Researcher: The target is a gamma-glutamylcyclotransferase from Burkholderiales, possibly just one domain of it, and the site is a patch of helices and neighbouring loops. The binder is an 86-residue minibinder.

Target sequence: MLFIYGTLLPGLALHGAMQGARCIGEATVPGRLFDLGPYPALVPGPARVAGLLYAVSEAQLVRLDALEEYDPTNPAGSLYLRQRLPAALAHGRGVCEAFVYVYNRAVDAATPIPHGDYRRHLRERGGA

Starting binder: SLEEMKQKTDETAQKFVDNFPEDAKELARMIRNGELSPEELENGMDFVLFLILWISKNLPDTAENRRRRFILKLLFPAMVAEKAKQ

This is the structural model for those sequences.
């Protein structure tokens, strides 16, 4: 299980990398979301981040790890870390453990996304 | 040997980076024009992922190198989509 919240989401730049994976449904995870400009950052925190839960193969995870610049032999040097977080499925469908790509850099200068919904944030940023 | 293979791999990566963005534009053109077989697309997918990690590990984290990694990230889903078409 993989929880996605950023550029891998449907309609966004990297979604094609999810081809062949099965969408389970809407979910949330604990954390705080920030806008880095070209992509978002999820970091530890008490808020909720909205996204989608996917069933993925091990082979897909290896490729997604590289795409997210996660190196399991050098976690400290990685841009994102693949960690396990509890994902709460929408519509009372329960909680399951999911992999999440957690940002591994400082967010001091990044714009917060307090509502935790990246696609909503992008509509507001671009729409006017 | 493993040393010789690593050296050739590093040389290939460095050449691609030295010719950035021109080599990335050429790869994008070949994808758009359907010039790559399914096997070549699969190899290309692995190559761009390798390059992303190689740049991250071997080059400083400058704005230019972050831009290079981002451009390579966009090529990956493009190749996935093209392969699925074939």
């Amino acid at each position: 299980m993989l929880f996605i919240y950023g550029t891998l989401l449907p309609g966004l730049a990297l979604h094609g990398a999810m081809q062949g994976a099965r969408c389970i449904g809407e979910a949330t995870v604990p954390g705080r979301l920030f806008d880095l400009g070209p992509y978002p950052a999820l970091v530890p925190g008490p808020a909720r981040v909205a996204g989608l839960l996917y069933a993925v193969s091990e082979a897909q995870l290896v490729r997604l790890d590289a795409l997210e610049e996660y190196d399991p032999t050098n976690p400290a040097g990685s841009l994102y870390l693949r960690q396990r977080l509890p994902a709460a499925l929408a519509h009372g469908r329960g909680v399951c453990e999911a992999f999440v790509y957690v940002y591994n850099r400082a967010v001091d200068a990044a714009t917060p996304i307090p509502h935790g919904d990246y696609r909503r944030h992008l509509r507001e940023r671009g729409g006017a | 040997s493993l040393e010789e293979m690593k050296q050739k791999t590093d040389e290939t990566a460095q050449k691609f980076v030295d010719n950035f963005p021109e080599d990335a534009k050429e790869l994008a053109r070949m994808i758009r024009n359907g010039e790559l077989s399914p096997e070549e697309l699969e190899n290309g997918m692995d190559f761009v992922l390798f390059l992303i990690l190689w740049i991250s590990k071997n080059l400083p984290d400058t704005a230019e190198n972050r831009r290079r990694r981002f451009i390579l990230k966009l090529l990956f889903p493009a190749m996935v989509a093209e392969k699925a078409k074939q």

How do they meet?

Modeller: All the structures and binding effects here are computed, and none is measured. The binder's fourth helix lies against target Arg63, Ala66, Leu67 and Glu69. Its fifth helix shares much of that surface and extends to target Leu14, Gly16, Ala17, Gln19 and Pro38.

Researcher: Each mutant is compared with the parent sequence, the best design so far. Which is predicted to bind more tightly, p.Pro77Ala or the parent?

Modeller: The mutant, which becomes the parent. Binder Ala77 keeps proline's contacts with target Leu14 and Gly16 and adds Ala17. Nearby, binder Leu74 reaches target Ala13, while binder Lys73 gains packing on Leu14 and a hydrogen bond to the Leu67 backbone. Proline cannot donate a helical hydrogen bond, so alanine probably lets the fifth helix settle more snugly.

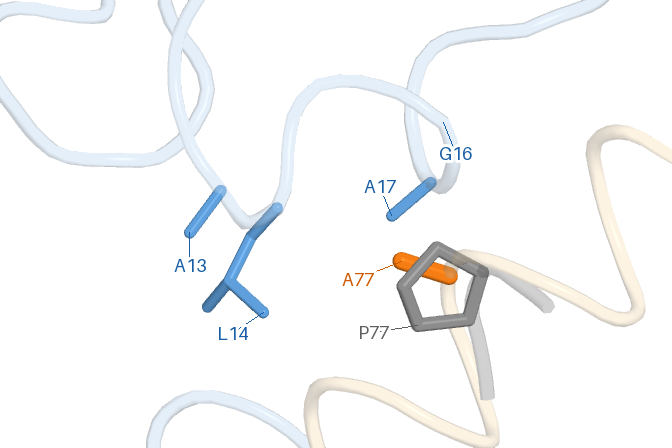
The p.Pro77Ala edit beside target Ala13, Leu14, Gly16 and Ala17, with the old side chain gray, the new one orange and target residues blue. In every panel, a dashed line is a polar contact in that particular model; a bond that most other predictions lack is treated as absent in the text.

Researcher: I only have budget for predicted gains. Does p.Pro21Glu/p.Trp54Tyr/p.Ala77Val qualify?

Modeller: It doesn't; predicted binding is flat, so the parent stays. Binder positions 21 and 54 have no lasting target contact before or after. Val77 touches the same residues as alanine, but binder Leu74 loses target Ala13 and Leu14, and binder Val80 loses Gly16. The branched side chain may nudge the helix outward, at no evident net cost.

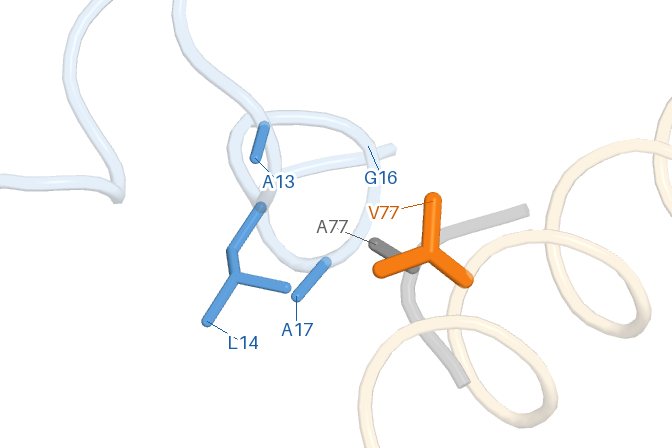
The p.Ala77Val edit beside target Ala13, Leu14, Gly16 and Ala17.

Researcher: Is p.Leu53Val/p.Phe70Val/p.Ala77Thr predicted to bind more strongly?

Modeller: No, it appears to bind far more weakly. Binder Val53 still meets target Ala66, but Val70 loses phenylalanine's contact with Tyr39, and Thr77 loses Gly16. Binder Leu74 and Val80 shed contacts too. All three new residues branch close to the backbone, which helices tend to disfavor, though the blame cannot be divided among them.

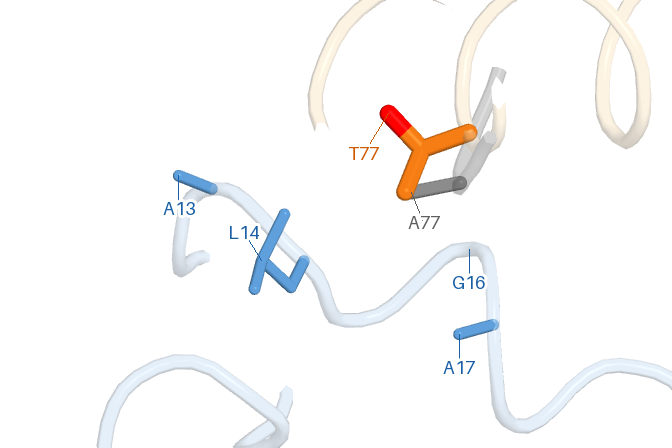
The p.Ala77Thr edit beside target Ala13, Leu14, Gly16 and Ala17.

Researcher: Before I order p.Lys73Arg, is it expected to bind better or worse than the parent?

Modeller: Much worse, by prediction. Like lysine, binder Arg73 packs on target Leu14, Leu67 and Glu69, hydrogen-bonds to the Leu67 backbone and forms a salt bridge with Glu69. The contacts therefore don't explain the drop. Perhaps arginine's broad, flat tip fits less comfortably than lysine's compact amine.

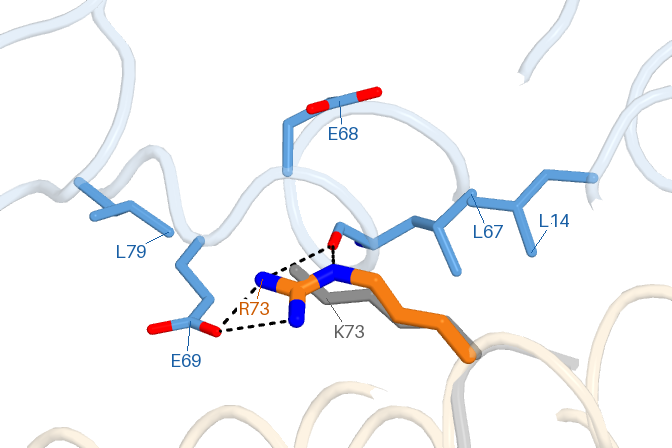
The p.Lys73Arg edit among target Leu14, Leu67, Glu68, Glu69 and Leu79.

Researcher: True or false: p.Lys57Leu/p.Lys73Glu/p.Ala84Glu would boost computed affinity.

Modeller: False; computed affinity falls sharply, and no reliable bound arrangement emerges. In the parent, binder Lys57 has no regular target contact, Ala84 rests on target Gln19, and Lys73 pairs with Glu69. Putting an acid opposite that glutamate plausibly causes repulsion, although the other edits may contribute.

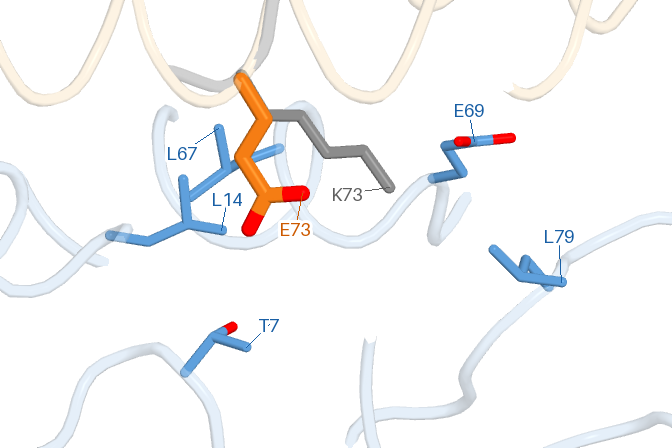
The p.Lys73Glu edit, with the mutant laid onto the parent's pose, near target Thr7, Leu14, Leu67, Glu69 and Leu79.

Researcher: What's the predicted outcome of p.Phe70Trp/p.Ala81Glu?

Modeller: An improvement, and both edits carry forward. Binder Phe70 touched only target Tyr39, whereas tryptophan spreads across Thr7, Ala13, Leu14, Pro38 and Tyr39. Binder Glu81 packs on Gly16, which alanine only grazed, along with Gln19. A broad ring should suit those largely nonpolar loop residues, but either edit could supply the gain.

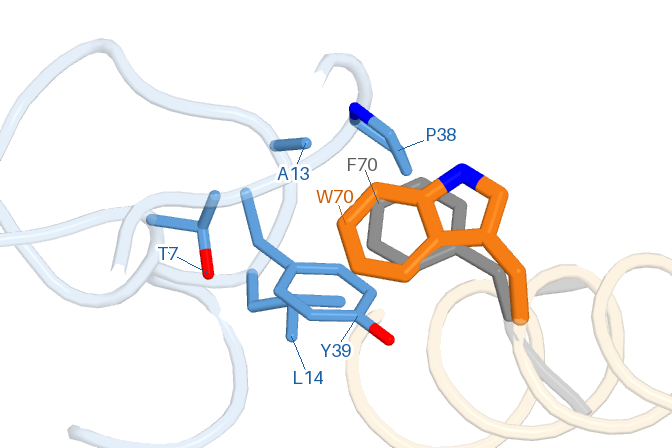
The p.Phe70Trp edit among target Thr7, Ala13, Leu14, Pro38 and Tyr39.

Researcher: Compare p.Ala24Ser with the parent: which is modelled as the tighter binder?

Modeller: Neither; they look equivalent, and alanine stays. Binder position 24, in the third helix, makes no sustained target contact with either side chain, so the added hydroxyl presumably has nothing there to act on.

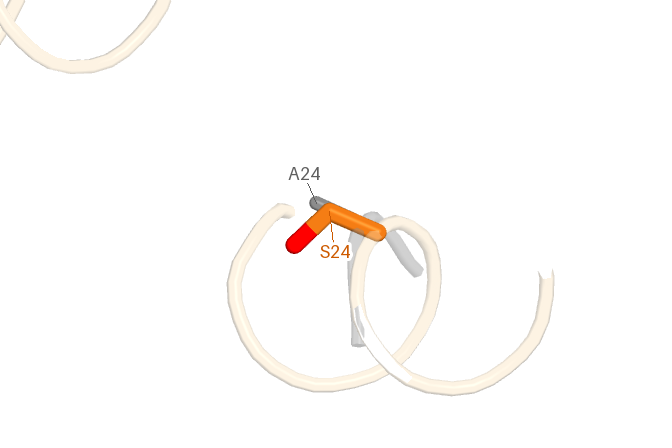
The p.Ala24Ser edit, with no target residue close enough to be drawn.

Researcher: Does p.Leu49Val make the cut as a predicted gain?

Modeller: It doesn't; predicted binding goes down. Binder Leu49 spans target Arg63, Ala66 and Leu67, while the shorter valine reaches only Ala66. Binder Met45 picks up Arg63 and Leu53 picks up Glu69, but binder Ala84 loses Gln19. Leucine's reach across this target helix seems to matter.

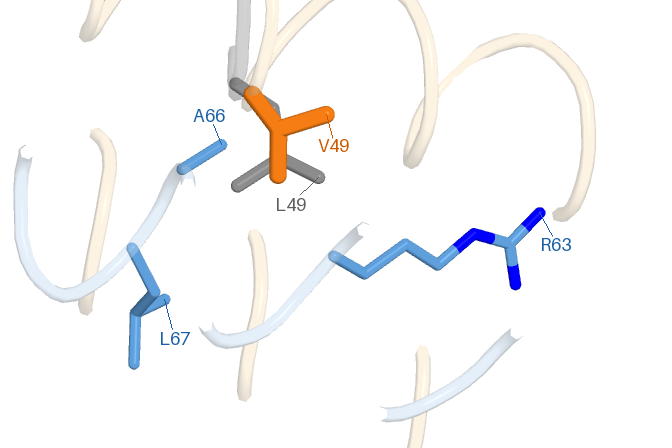
The p.Leu49Val edit facing target Arg63, Ala66 and Leu67.

Researcher: Is p.Ile52Tyr/p.Arg69Asn predicted to strengthen binding?

Modeller: No, it looks far weaker, with no trustworthy placement on the target. In the parent, binder Ile52 and Arg69 both lie against target Glu69, and the arginine forms a salt bridge with it. Asparagine removes that charge and tyrosine adds bulk; either could disturb the fit.

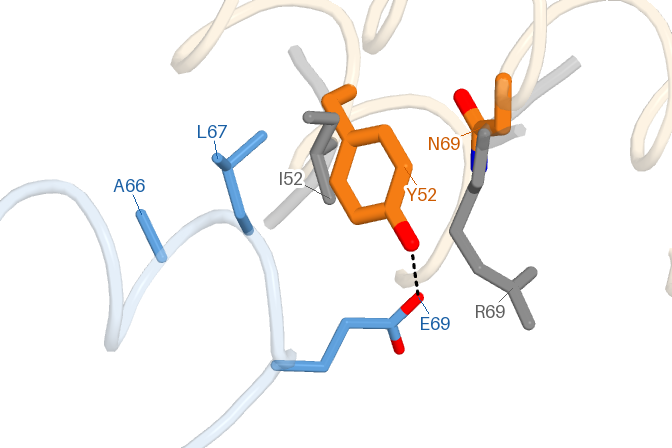
The p.Ile52Tyr/p.Arg69Asn edits near target Ala66, Leu67 and Glu69.

Researcher: Would p.Leu49Arg/p.Ile52Phe/p.Leu53Val be expected to bind better or worse?

Modeller: Worse; predicted binding drops steeply. Binder Arg49 keeps only target Ala66, Phe52 shifts from Glu69 to Ala66 and Leu67, and Val53 loses Ala66. Binder Glu42 and Asp46 lose their salt bridges to target Arg63, and binder Lys73 leaves Leu14. A positive charge near Arg63 may contribute, but the fourth helix's whole contact face changes at once.

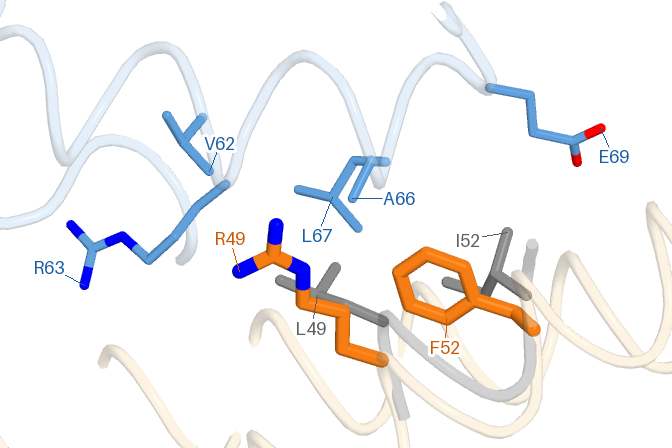
The p.Leu49Arg/p.Ile52Phe edits facing target Val62, Arg63, Ala66, Leu67 and Glu69.

Researcher: True or false: p.Leu53Ala would raise predicted affinity.

Modeller: False; predicted affinity stays level, and the parent is unchanged. Trimming binder Leu53 removes its contact with target Ala66, which appears dispensable, perhaps because binder Leu49 also covers that alanine.

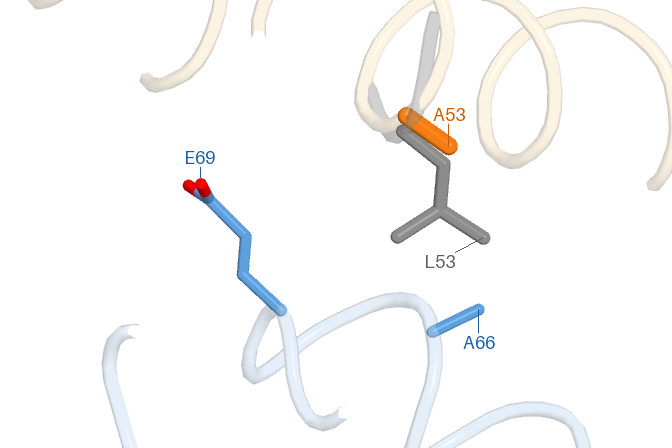
The p.Leu53Ala edit near target Ala66 and Glu69.

Researcher: What's the computed effect of p.Lys8Phe/p.Val80Ser/p.Glu81Asp?

Modeller: An improvement, making this the new parent. Binder Ser80 trades valine's packing on target Gly16 and Ala17 for a hydrogen bond to the Gly16 backbone. Asp81 trades packing on Gly16 for a hydrogen bond to Gln19, and binder Ala77 loses Ala17. Binder position 8, in a loop, has no stable target contact either way. Glycine leaves its backbone accessible, which may suit a small polar partner, but no edit is isolated here.

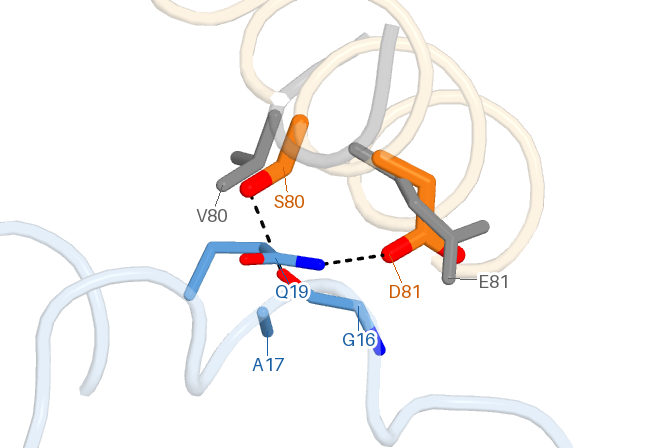
The p.Val80Ser/p.Glu81Asp edits beside target Gly16, Ala17 and Gln19.

Researcher: Between p.Trp70Tyr/p.Asp81Glu and the parent, which has the tighter predicted binding?

Modeller: Neither, so the parent stands. Binder Tyr70 holds target Pro38 and Tyr39 but gives up Thr7, Ala13 and Leu14. Glu81 loses the hydrogen bond to Gln19 and merely brushes Gly16. A smaller aromatic ring apparently suffices in this setting, which cautions against crediting every tryptophan contact.

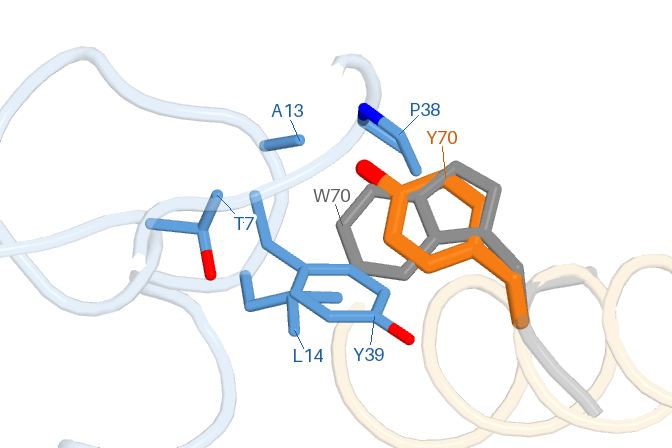
The p.Trp70Tyr edit among target Thr7, Ala13, Leu14, Pro38 and Tyr39.

Researcher: Does p.Met45Arg/p.Leu74Phe/p.Phe76Leu qualify as a predicted improvement?

Modeller: It doesn't; predicted binding falls a long way. Binder Met45 only skimmed target Arg63, whereas Arg45 presses a like charge against it. Phe74 hardly meets Ala13 or Leu14, where leucine packed on Ala13. Leu76 keeps Leu67 but loses Ala17 and Arg63. The salt bridges from binder Glu42 and Asp46 disappear, as does binder Leu49's contact with Leu67. Repulsion and poorer packing are both plausible causes.

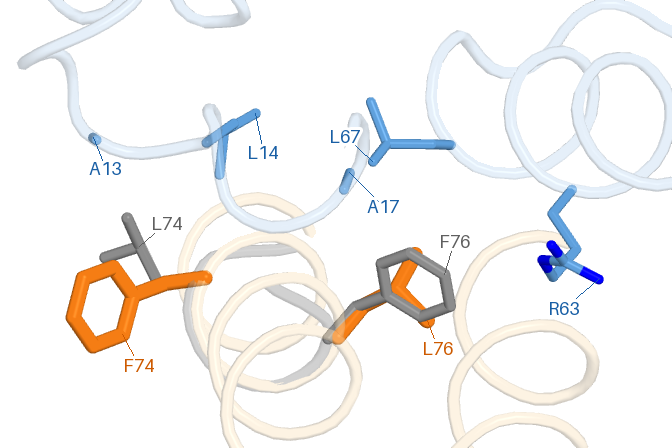
The p.Leu74Phe/p.Phe76Leu edits near target Ala13, Leu14, Ala17, Arg63 and Leu67.

Researcher: Is p.Lys73Leu/p.Ser80Pro predicted to bind more strongly?

Modeller: No, it appears much weaker, and its position on the target is uncertain. Leucine cannot supply binder Lys73's salt bridge to target Glu69 or its hydrogen bond to Leu67. Proline removes the hydroxyl of binder Ser80, Gly16's partner, and may distort the helix. Either edit might be enough.

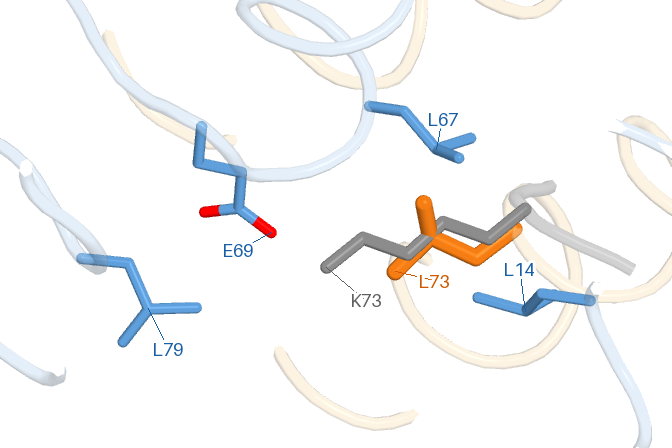
The p.Lys73Leu edit, with the mutant laid onto the parent's pose, near target Leu14, Leu67, Glu69 and Leu79.

Researcher: If I order p.Leu49Glu/p.Arg69His, should I expect better or worse binding?

Modeller: Far worse, according to the prediction. Binder Glu49 gains a salt bridge to target Arg63 and still touches Ala66, but loses Leu67. Binder His69 stays against target Glu69, with a hydrogen bond replacing the salt bridge. Binder Ile52 loses Glu69, while Met45 gains Arg63. The new charge pair seemingly cannot make up for what the two edits remove.

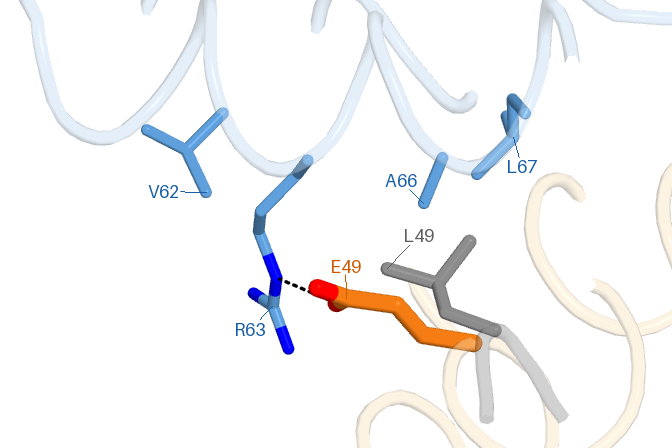
The p.Leu49Glu edit facing target Val62, Arg63, Ala66 and Leu67.

Researcher: True or false: p.Leu49Phe/p.Phe76Arg would boost modelled affinity.

Modeller: False; modelled affinity goes down heavily. Binder Phe49 retains only target Leu67, and Arg76 loses phenylalanine's contacts with Ala17, Arg63 and Leu67. The salt bridges to Arg63 go, along with binder Leu53's contact with Ala66. A new salt bridge between binder Asp61 and target Arg105 hints that the binder shifts once this nonpolar cluster is disturbed.

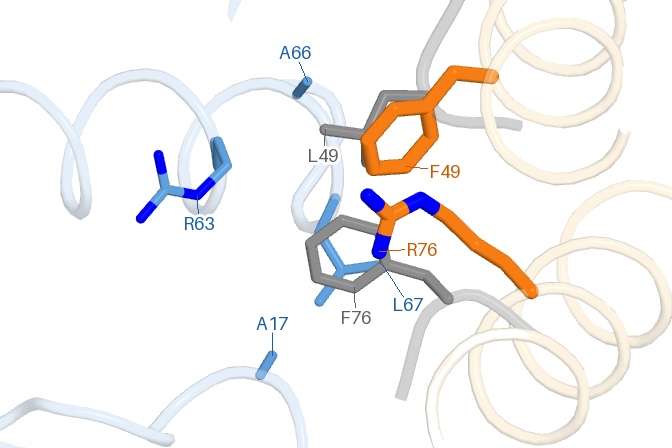
The p.Leu49Phe/p.Phe76Arg edits near target Ala17, Arg63, Ala66 and Leu67.

Researcher: What's the predicted outcome of p.Glu42Ala/p.Leu53Glu?

Modeller: No meaningful shift, and neither edit is kept. Binder Ala42 cannot pair with target Arg63, binder Asp46 loses its salt bridge too, and Glu53 leaves Ala66. Those salt bridges therefore seem to contribute little, so their loss alone probably doesn't explain the earlier predicted drops.

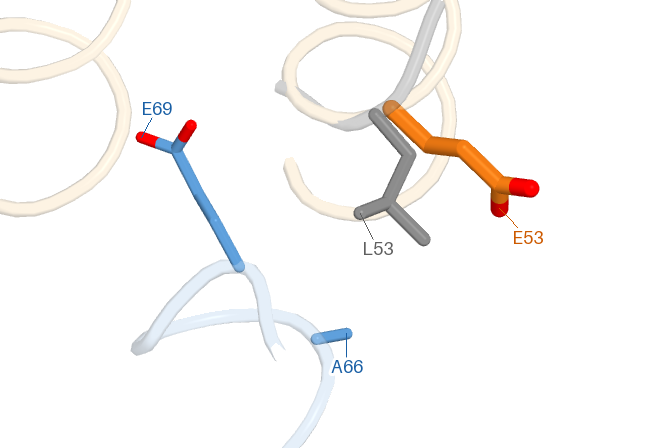
The p.Leu53Glu edit near target Ala66 and Glu69.

Researcher: Which is predicted to bind more tightly, p.Asp81Ala or the parent?

Modeller: Neither; they look alike, and aspartate stays. Binder Ala81 gives up the hydrogen bond to target Gln19 and only grazes Gly16. Since that bond appears optional, the predicted gain that arrived with Asp81 more likely comes from Ser80, Phe8 or both.

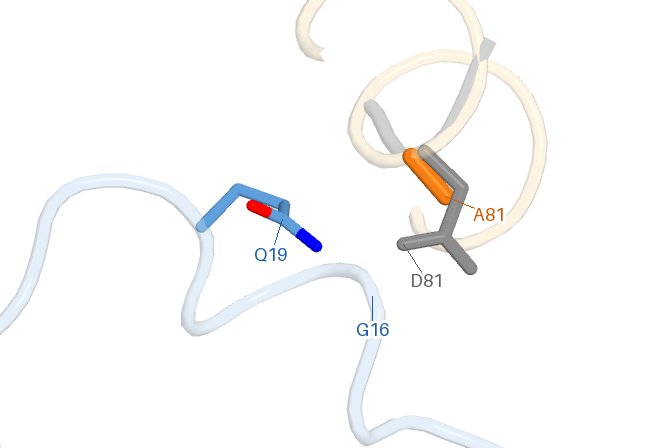
The p.Asp81Ala edit beside target Gly16 and Gln19.

Researcher: Which design comes out best overall?

Modeller: The one carrying p.Lys8Phe/p.Phe70Trp/p.Pro77Ala/p.Val80Ser/p.Ala81Asp relative to the start. It is predicted to bind far better than the starting design, with a confidently modelled interface.

Final binder: SLEEMKQFTDETAQKFVDNFPEDAKELARMIRNGELSPEELENGMDFVLFLILWISKNLPDTAENRRRRWILKLLFAAMSDEKAKQ

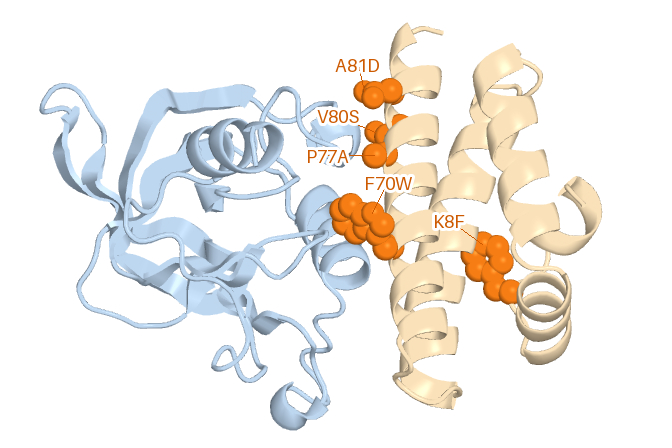
The whole final complex, with the target pale blue, the binder pale orange and side chains that differ from the start as orange spheres.

Researcher: So what does this target want from a binder?

Modeller: The predictions favor leucine at binder position 49, spanning target Arg63, Ala66 and Leu67, and lysine at 73, engaging Glu69 and the Leu67 backbone. Even the conservative swaps to valine and arginine, respectively, lower predicted binding. They also favor alanine over proline at 77, against target Leu14 and Gly16.

Evidence from combined edits is less direct. It supports an aromatic ring at binder position 70 against target Pro38 and Tyr39, a small hydrogen-bonding serine at 80 by Gly16, phenylalanine at 76 on Ala17, Arg63 and Leu67, and binder Ile52 and Arg69 beside target Glu69. Binder positions 24, 42, 53 and 81 look tolerant of at least some change.

The predictions argue against placing positive charge beside target Arg63 or negative charge opposite Glu69, putting proline in the contacting stretch of the fifth helix, and trading away the nonpolar packing around target Leu67, even for a new salt bridge.